Mutating a minibinder against a methyltransferase type 11 domain-containing protein

The target was a methyltransferase type 11 domain-containing protein from Pseudomonadota.

Target sequence: MDQDYDLDAAYEIDGPEDARKLYGQWAETYDDSFGSDWGYIAPREIARIYREEANGNEPVLDIGAGTGLLAEHLNGMTLDAIDITPEMLEVAARKGLYRTRIVGDLLAPLALEENSYGGVISCGTFTHGHVGPDCFAELLRVTWPGALFVCGTIPAVLDGAGFGSALAKLVAEGRITPVSFREIGIYDKDHHDHSADKGLVMVFRTL

Starting binder: MKTFDELLEQAGGFSDEQREEMEEGREAFFNNPSPETEDAFETVRDIVEENPDDPEVKRRAILQFIEYLKFKIRLKR

Predicted starting complex, target first:
């Protein structure tokens, strides 16, 4: 029996293995319950920023792609997906929006060639218990110079996962442009405990 | 060990617009202490100290830290 998505449980996720177990259970109902019933607009907002900033930044790697909610808003772009949860990618596959789907752990070396992507997009990946900035080393390797990064996060993770230190190092070293932070709404419905929550989007390019 | 204000003096070369951003960041830094902000500050201090002859590295590190601090104020909501 499929389990319904539990937003409160998602906010309490502790680490990649916990995330894999819970999202594996939720994969079949995720879009209907979380995407529609909860008014989840962050994918649309992040995709809008990517389209506004992009200048030939394809192929795009959707990191932590899940069921592919971001891809629904990136019509016409060449997209690849990577996610640690195979069940989520199986749902994404039924949408037919990705060139390639890869089961992988962003905190490990990626089975991807260097200089393969013109950009990286993410929604729901830099969040509680999932992924922090340690993944950037591999993501910089697999992208070409001038690649666009448009990566969603939330205020608590930006602070608690060490992004202040990590971004300062990358910018100082000349590995990336200065990071612009954009505030977005996460939800457009106001009938649940998280409806007023704010998201942040990190926007930068590789150098 | 350098203070935040001493780091700003070491880098130099900031535009008037950047100095306004720095004042906002200074306010955020001193009014909103946290272990995470202190860790990020220590990282930037180390970068500045390790690159005494590279003003661009120092400026980039400081300005990115200021941008981070500005959004930390928004996180208080």
């Amino acid at each position: 029996m499929d389990q319904d998505y539990d937003l409160d449980a998602a906010y309490e996720i502790d680490g990649p293995e916990d995330a894999r177990k819970l999202y594996g259970q939720w994969a079949e109902t995720y879009d209907d319950s979380f995407g529609s019933d909860w008014g989840y607009i962050a994918p649309r907002e992040i995709a809008r920023i990517y389209r506004e900033e992009a200048n030939g930044n394809e192929p795009v790697l959707d990191i932590g792609a899940g069921t592919g909610l971001l891809a629904e808003h990136l019509n016409g772009m060449t997209l690849d997906a990577i996610d640690i949860t195979p069940e989520m990618l199986e749902v994404a596959a039924r949408k037919g929006l990705y060139r390639t789907r890869i089961v992988g752990d962003l905190l490990a070396p990626l089975a991807l060639e260097e200089n393969s992507y013109g950009g990286v997009i993410s929604c729901g990946t830099f969040t509680h218990g999932h992924v922090g900035p340690d993944c950037f080393a591999e993501l910089l390797r697999v992208t070409w110079p001038g690649a666009l990064f448009v990566c969603g996060t939330i205020p608590a993770v930006l602070d608690g996962a060490g992004f202040g230190s990590a971004l300062a190092k990358l910018v100082a070293e000349g590995r990336i442009t200065p990071v612009s932070f954009r505030e977005i709404g996460i939800y457009d419905k106001d009938h649940h405990d998280h409806s007023a929550d704010k998201g942040l989007v990190m926007v930068f390019r590789t150098l | 060990m350098k203070t935040f204000d001493e780091l700003l003096e070491q880098a130099g070369g900031f535009s008037d617009e950047q100095r306004e951003e720095m004042e906002e960041g200074r306010e955020a830094f001193f009014n909103n202490p946290s272990p995470e902000t202190e860790d990020a500050f220590e990282t930037v201090r180390d970068i500045v100290e390790e690159n005494p002859d590279d003003p661009e590295v120092k400026r980039r590190a400081i300005l990115q830290f200021i941008e981070y601090l500005k959004f930390k104020i928004r996180l208080k909501r």

All structures and binding effects described here were computed, not observed in experiments.

The first design carried A61G, in the binder's fourth helix, where alanine only grazed target A168 and A172. Computed binding went down, so the starting binder remained the current lead. Glycine grazed the same residues, but binder T43 lost its hydrogen bond to target S165. Glycine's flexibility may have loosened the helix.

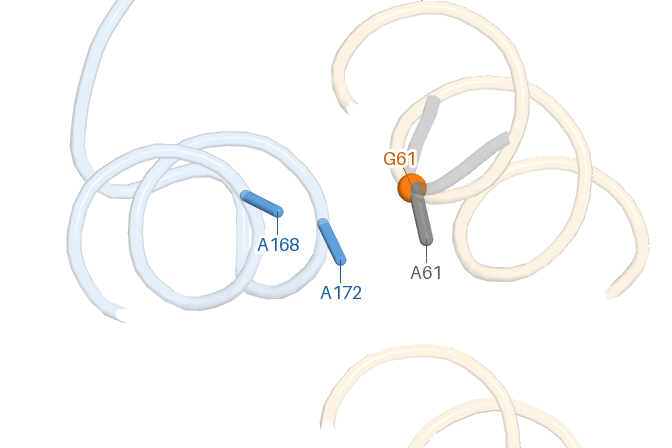
A61G beside target A168 and A172, with the old side chain gray, the new one orange and target residues blue. Only one of the repeated predictions is pictured each time, with dashes for its possible hydrogen bonds; the text follows the consensus of the predictions, so the two can differ.

R74K changed a binder loop arginine that had no consistent partner on the target. The design ranked about the same and was not kept. Lysine brushed target E183, and exchanging positive side chains at so loose a contact probably mattered little.

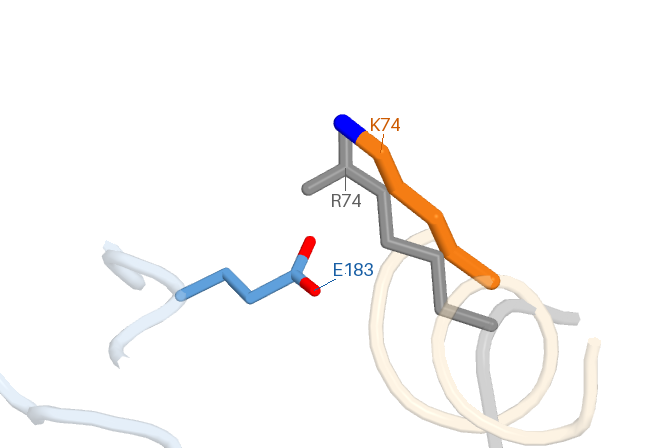
R74K with target E183.

Q64H replaced a fourth-helix glutamine that lay against target L167, A168, V171 and V179 and hydrogen-bonded to the V179 backbone. This design ranked far worse. It could not be placed reliably on the target, so blaming the loss of glutamine's hydrogen bond was only a guess.

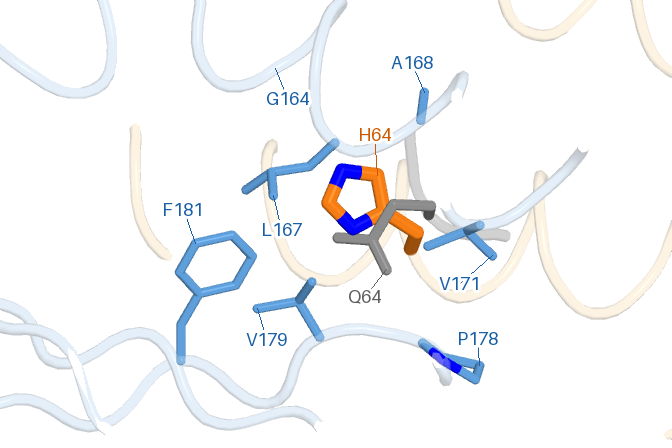
Q64H among target L167, A168, V171 and V179.

In the binder's third helix, A40S added a hydroxyl to an alanine resting on target G164. Computed binding held steady, and alanine stayed. Serine kept that contact and hydrogen-bonded to the backbone and side chain of target S165, perhaps gaining only enough to repay the cost of shedding water.

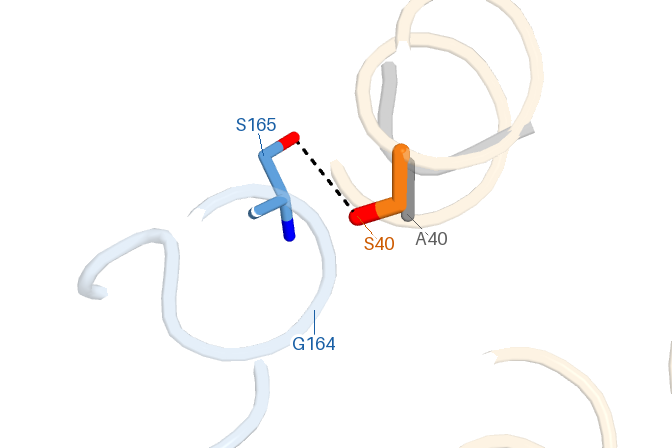
A40S beside target G164 and S165.

Q64L returned to the glutamine that touched target L167, A168 and V171 and bonded to the V179 backbone. The result was expected to be a much weaker binder. No trustworthy placement emerged, leaving the cause uncertain, although leucine's side chain cannot form hydrogen bonds.

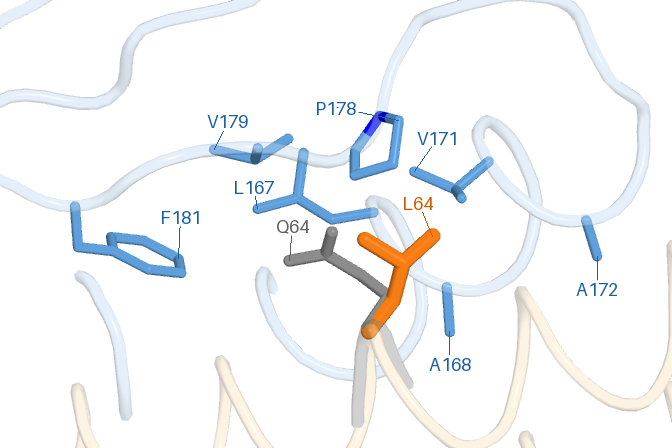
Q64L, laid onto the earlier design's pose, near target L167, A168, V171 and V179.

E36S changed a third-helix glutamate that pressed against target D159, another negative residue. The modelled interaction got stronger, and this design became the current lead. Serine hydrogen-bonded to the side chain and backbone of D159, while binder D39 gained a backbone hydrogen bond to target S165. Relief of charge repulsion was the likely reason.

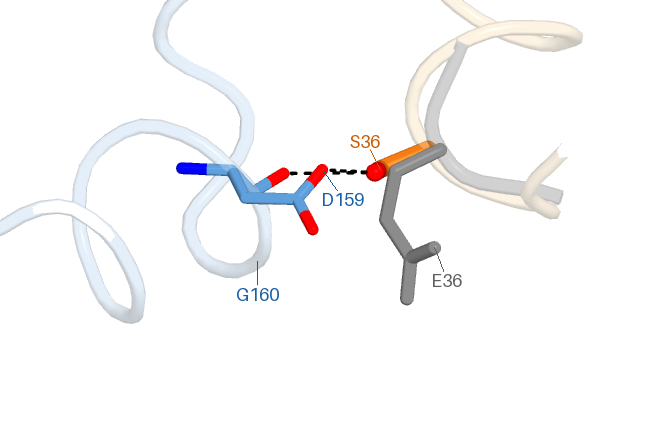
E36S beside target D159 and G160.

Further along that helix, I47T replaced an isoleucine nestled against target K169 and A172. Computed binding went down sharply from the current lead. The smaller, more polar threonine only skimmed A172, suggesting that this stretch of target helix needed a longer nonpolar side chain to cover it.

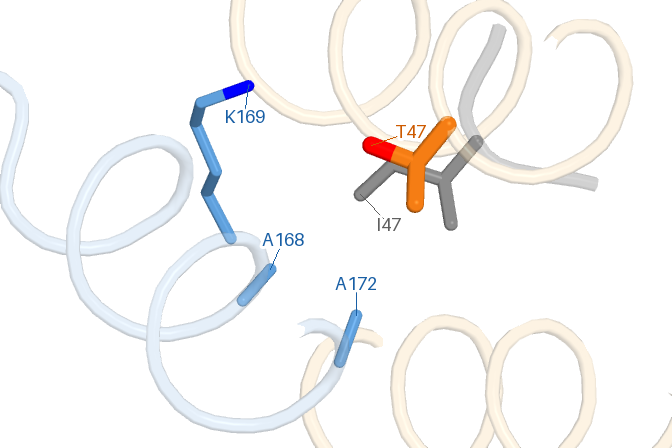
I47T near target A168, K169 and A172.

Y68N altered a fourth-helix tyrosine that covered target L158 and G164. The design ranked much worse. Asparagine touched target G164 and F181 and hydrogen-bonded to the G164 backbone, but no longer reached L158. The new bond apparently could not replace the ring's broad surface.

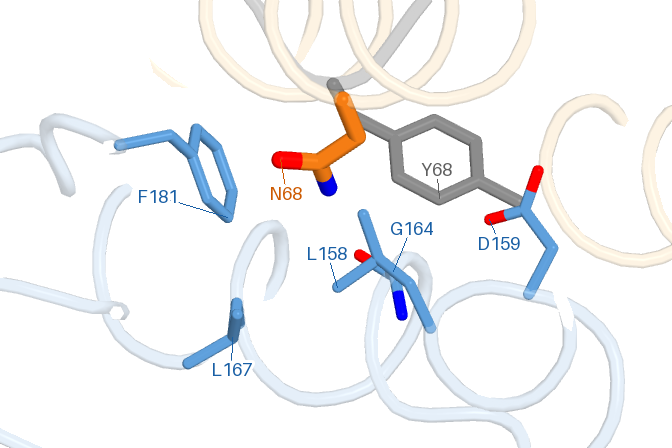
Y68N among target L158, D159, G164 and F181.

Y68I put a branched hydrocarbon in place of the same tyrosine over target L158 and G164. The modelled interaction got much weaker. Isoleucine met target G164 and F181 but also missed L158, so nonpolar character alone seemed insufficient.

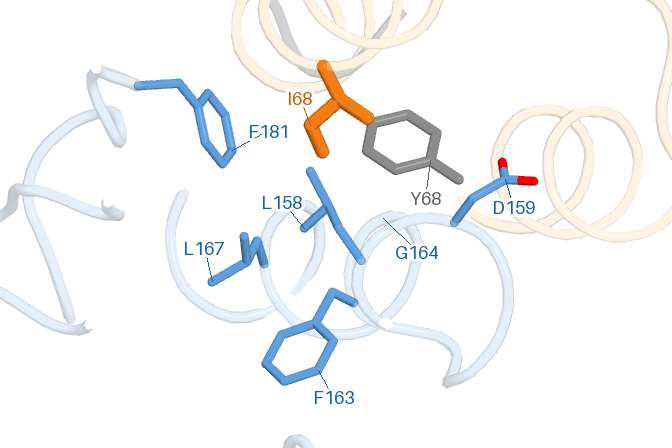
Y68I among target L158, F163, G164 and F181.

L75Y enlarged a binder loop leucine that touched target P155, E183, K198 and L200. Computed binding went up, making E36S/L75Y the current lead. Tyrosine gave up L200, kept the other contacts, and hydrogen-bonded to target E183 and the backbone of target G199. Binder F71 and R74 also settled against E183. A ring tipped with a hydroxyl probably suited this partly polar patch.

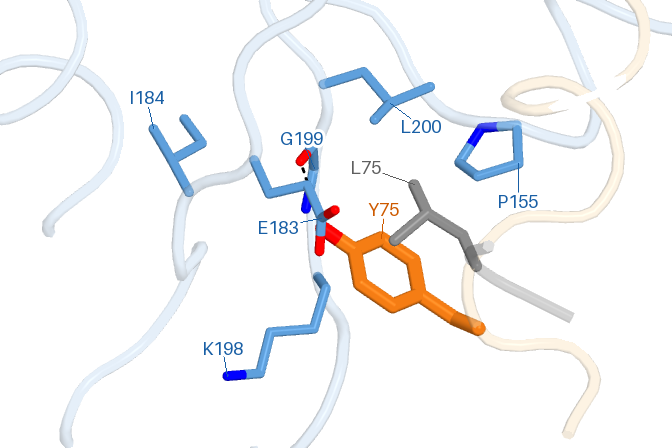
L75Y among target P155, E183, K198, G199 and L200.

Q64F put an aromatic ring where glutamine met target L167, A168, V171 and V179. It ranked worse than the current lead. Phenylalanine kept those neighbors and added target G164 and F181, but lacked the hydrogen bond to the V179 backbone. Wider packing apparently did not compensate.

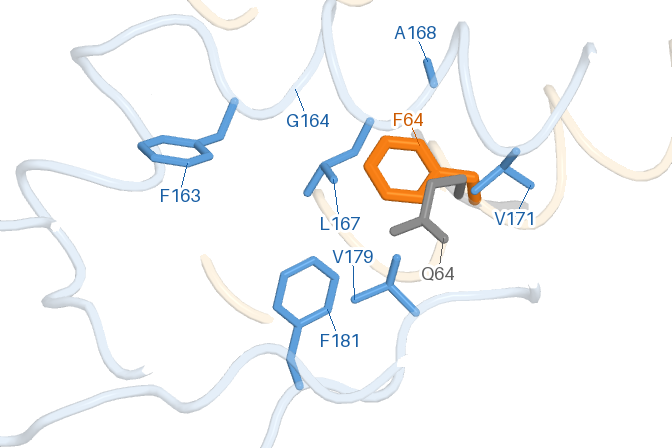
Q64F among target G164, L167, V171, V179 and F181.

K72R exchanged a fourth-helix lysine that formed a salt bridge with target D159. The modelled interaction was essentially unchanged, and lysine was retained. Arginine made the same bridge, suggesting that either positive side chain could serve.

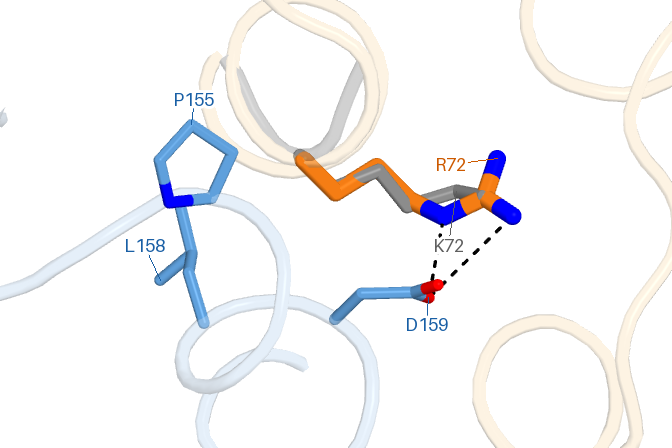
K72R near target P155, L158 and D159.

A61G was then tried on the E36S/L75Y design, where alanine still made only glancing contact with target A168 and A172. Computed binding went down. Glycine's own contacts were similar, but binder S34 lost its hydrogen bond to target D159, and binder T43 slipped off target K169. A less rigid helix was again a plausible cause.

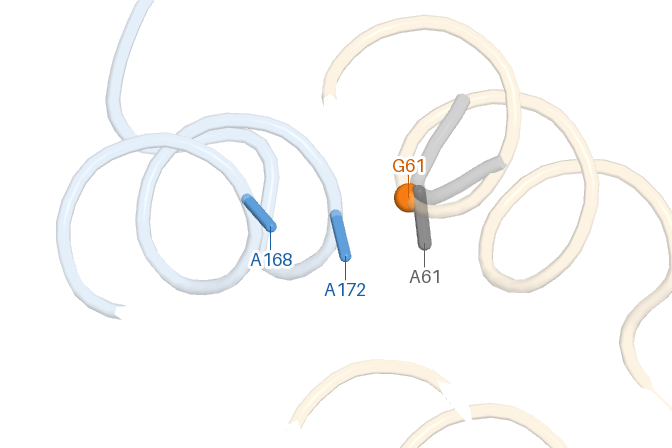
A61G beside target A168 and A172.

M22I changed a methionine in the binder's second helix that made no lasting contact with the target. The design ranked worse. Isoleucine made none either, so direct contacts did not explain the result. Binder S34, S36 and A40 each lost an interaction, possibly through a shift in the binder's own packing.

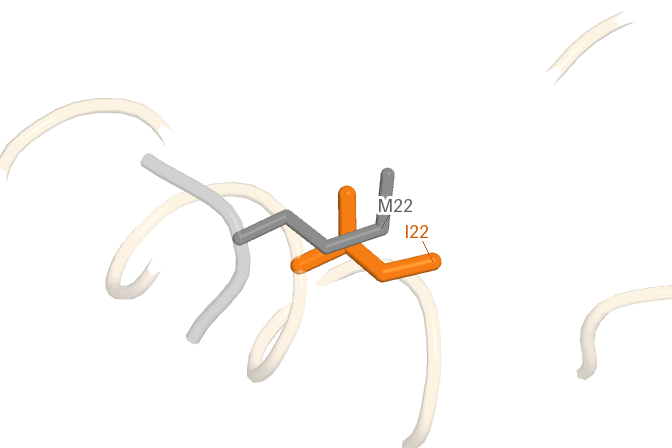
M22I, with no target residue close enough to draw.

Y68M replaced the tyrosine that now lay against target L158, D159 and G164 and hydrogen-bonded to the D159 backbone. This was expected to be a far weaker binder. Methionine reached target L158, F163, G164 and F181, but not D159. Touching L158 was therefore not enough, and all the replacements here pointed to a need for tyrosine's flat ring, perhaps with its hydroxyl.

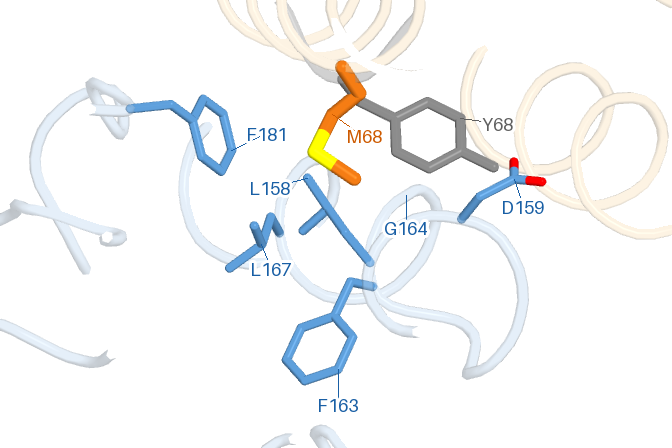
Y68M among target L158, D159, F163, G164 and F181.

Q64M offered a flexible, nonpolar substitute for the glutamine between target L167, A168, V171 and V179. The modelled interaction got weaker. Methionine left A168 and picked up target P178 and F181, but could not hydrogen-bond to the V179 backbone. As with phenylalanine, that missing bond was a likely cost.

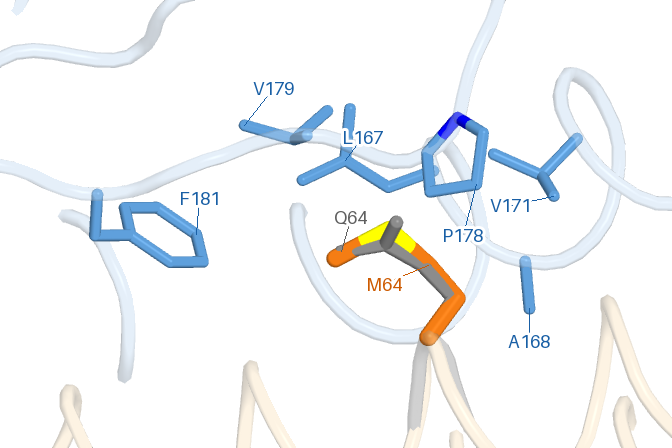
Q64M among target L167, V171, P178, V179 and F181.

S36P changed the serine introduced earlier, which hydrogen-bonded to target D159 and touched target G160. Computed binding stayed about level, and serine was kept. Proline rested on both residues without those bonds, suggesting that the gain from E36S had come mainly from removing glutamate.

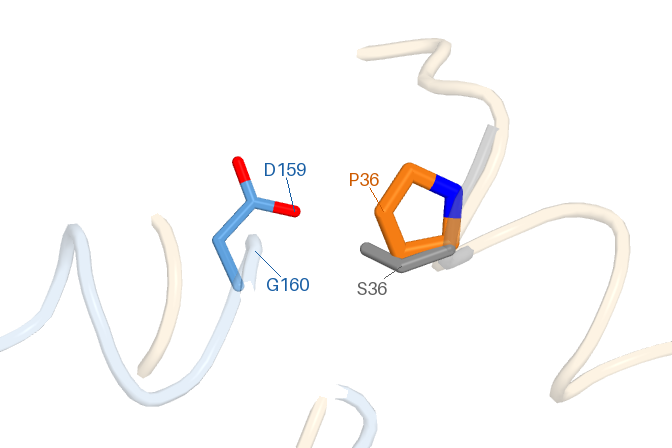
S36P beside target D159 and G160.

S34K put a positive charge on a binder loop, where serine hydrogen-bonded to target D159. The design ranked far worse. Lysine formed a salt bridge with D159, yet binder S36, A40 and F71 lost interactions with target G160, S165 and E183, respectively. Accommodating the longer side chain may have disturbed the wider interface.

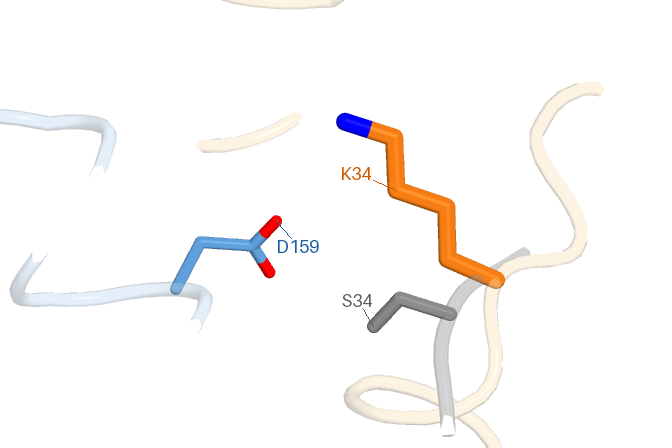
S34K with target D159.

The best design overall was E36S/L75Y, which ranked far better than the starting binder and had a confidently predicted interface.

Final binder: MKTFDELLEQAGGFSDEQREEMEEGREAFFNNPSPSTEDAFETVRDIVEENPDDPEVKRRAILQFIEYLKFKIRYKR

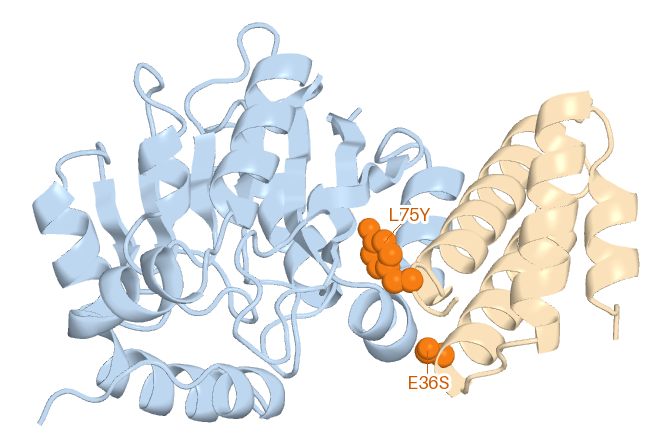
The final complex, with the target pale blue, the binder pale orange and the E36S/L75Y side chains as orange spheres.

Taken together, the predictions favored an interface carried by the binder's third and fourth helices and nearby loops. They called for glutamine at binder position 64 to bond to the target V179 backbone, tyrosine at 68 to cover target L158 and G164, and a nonpolar side chain like isoleucine at 47 against target K169 and A172. At binder position 75 they preferred tyrosine to leucine, probably because it could both pack and hydrogen-bond around target E183 and G199.

Around target D159, the predictions favored serine at binder position 34 and a small uncharged residue at 36, and accepted either lysine or arginine at 72. They argued against glutamate at 36, lysine at 34, glycine at 61 and isoleucine at 22, and against trading the hydrogen bond of binder Q64 for extra nonpolar contact.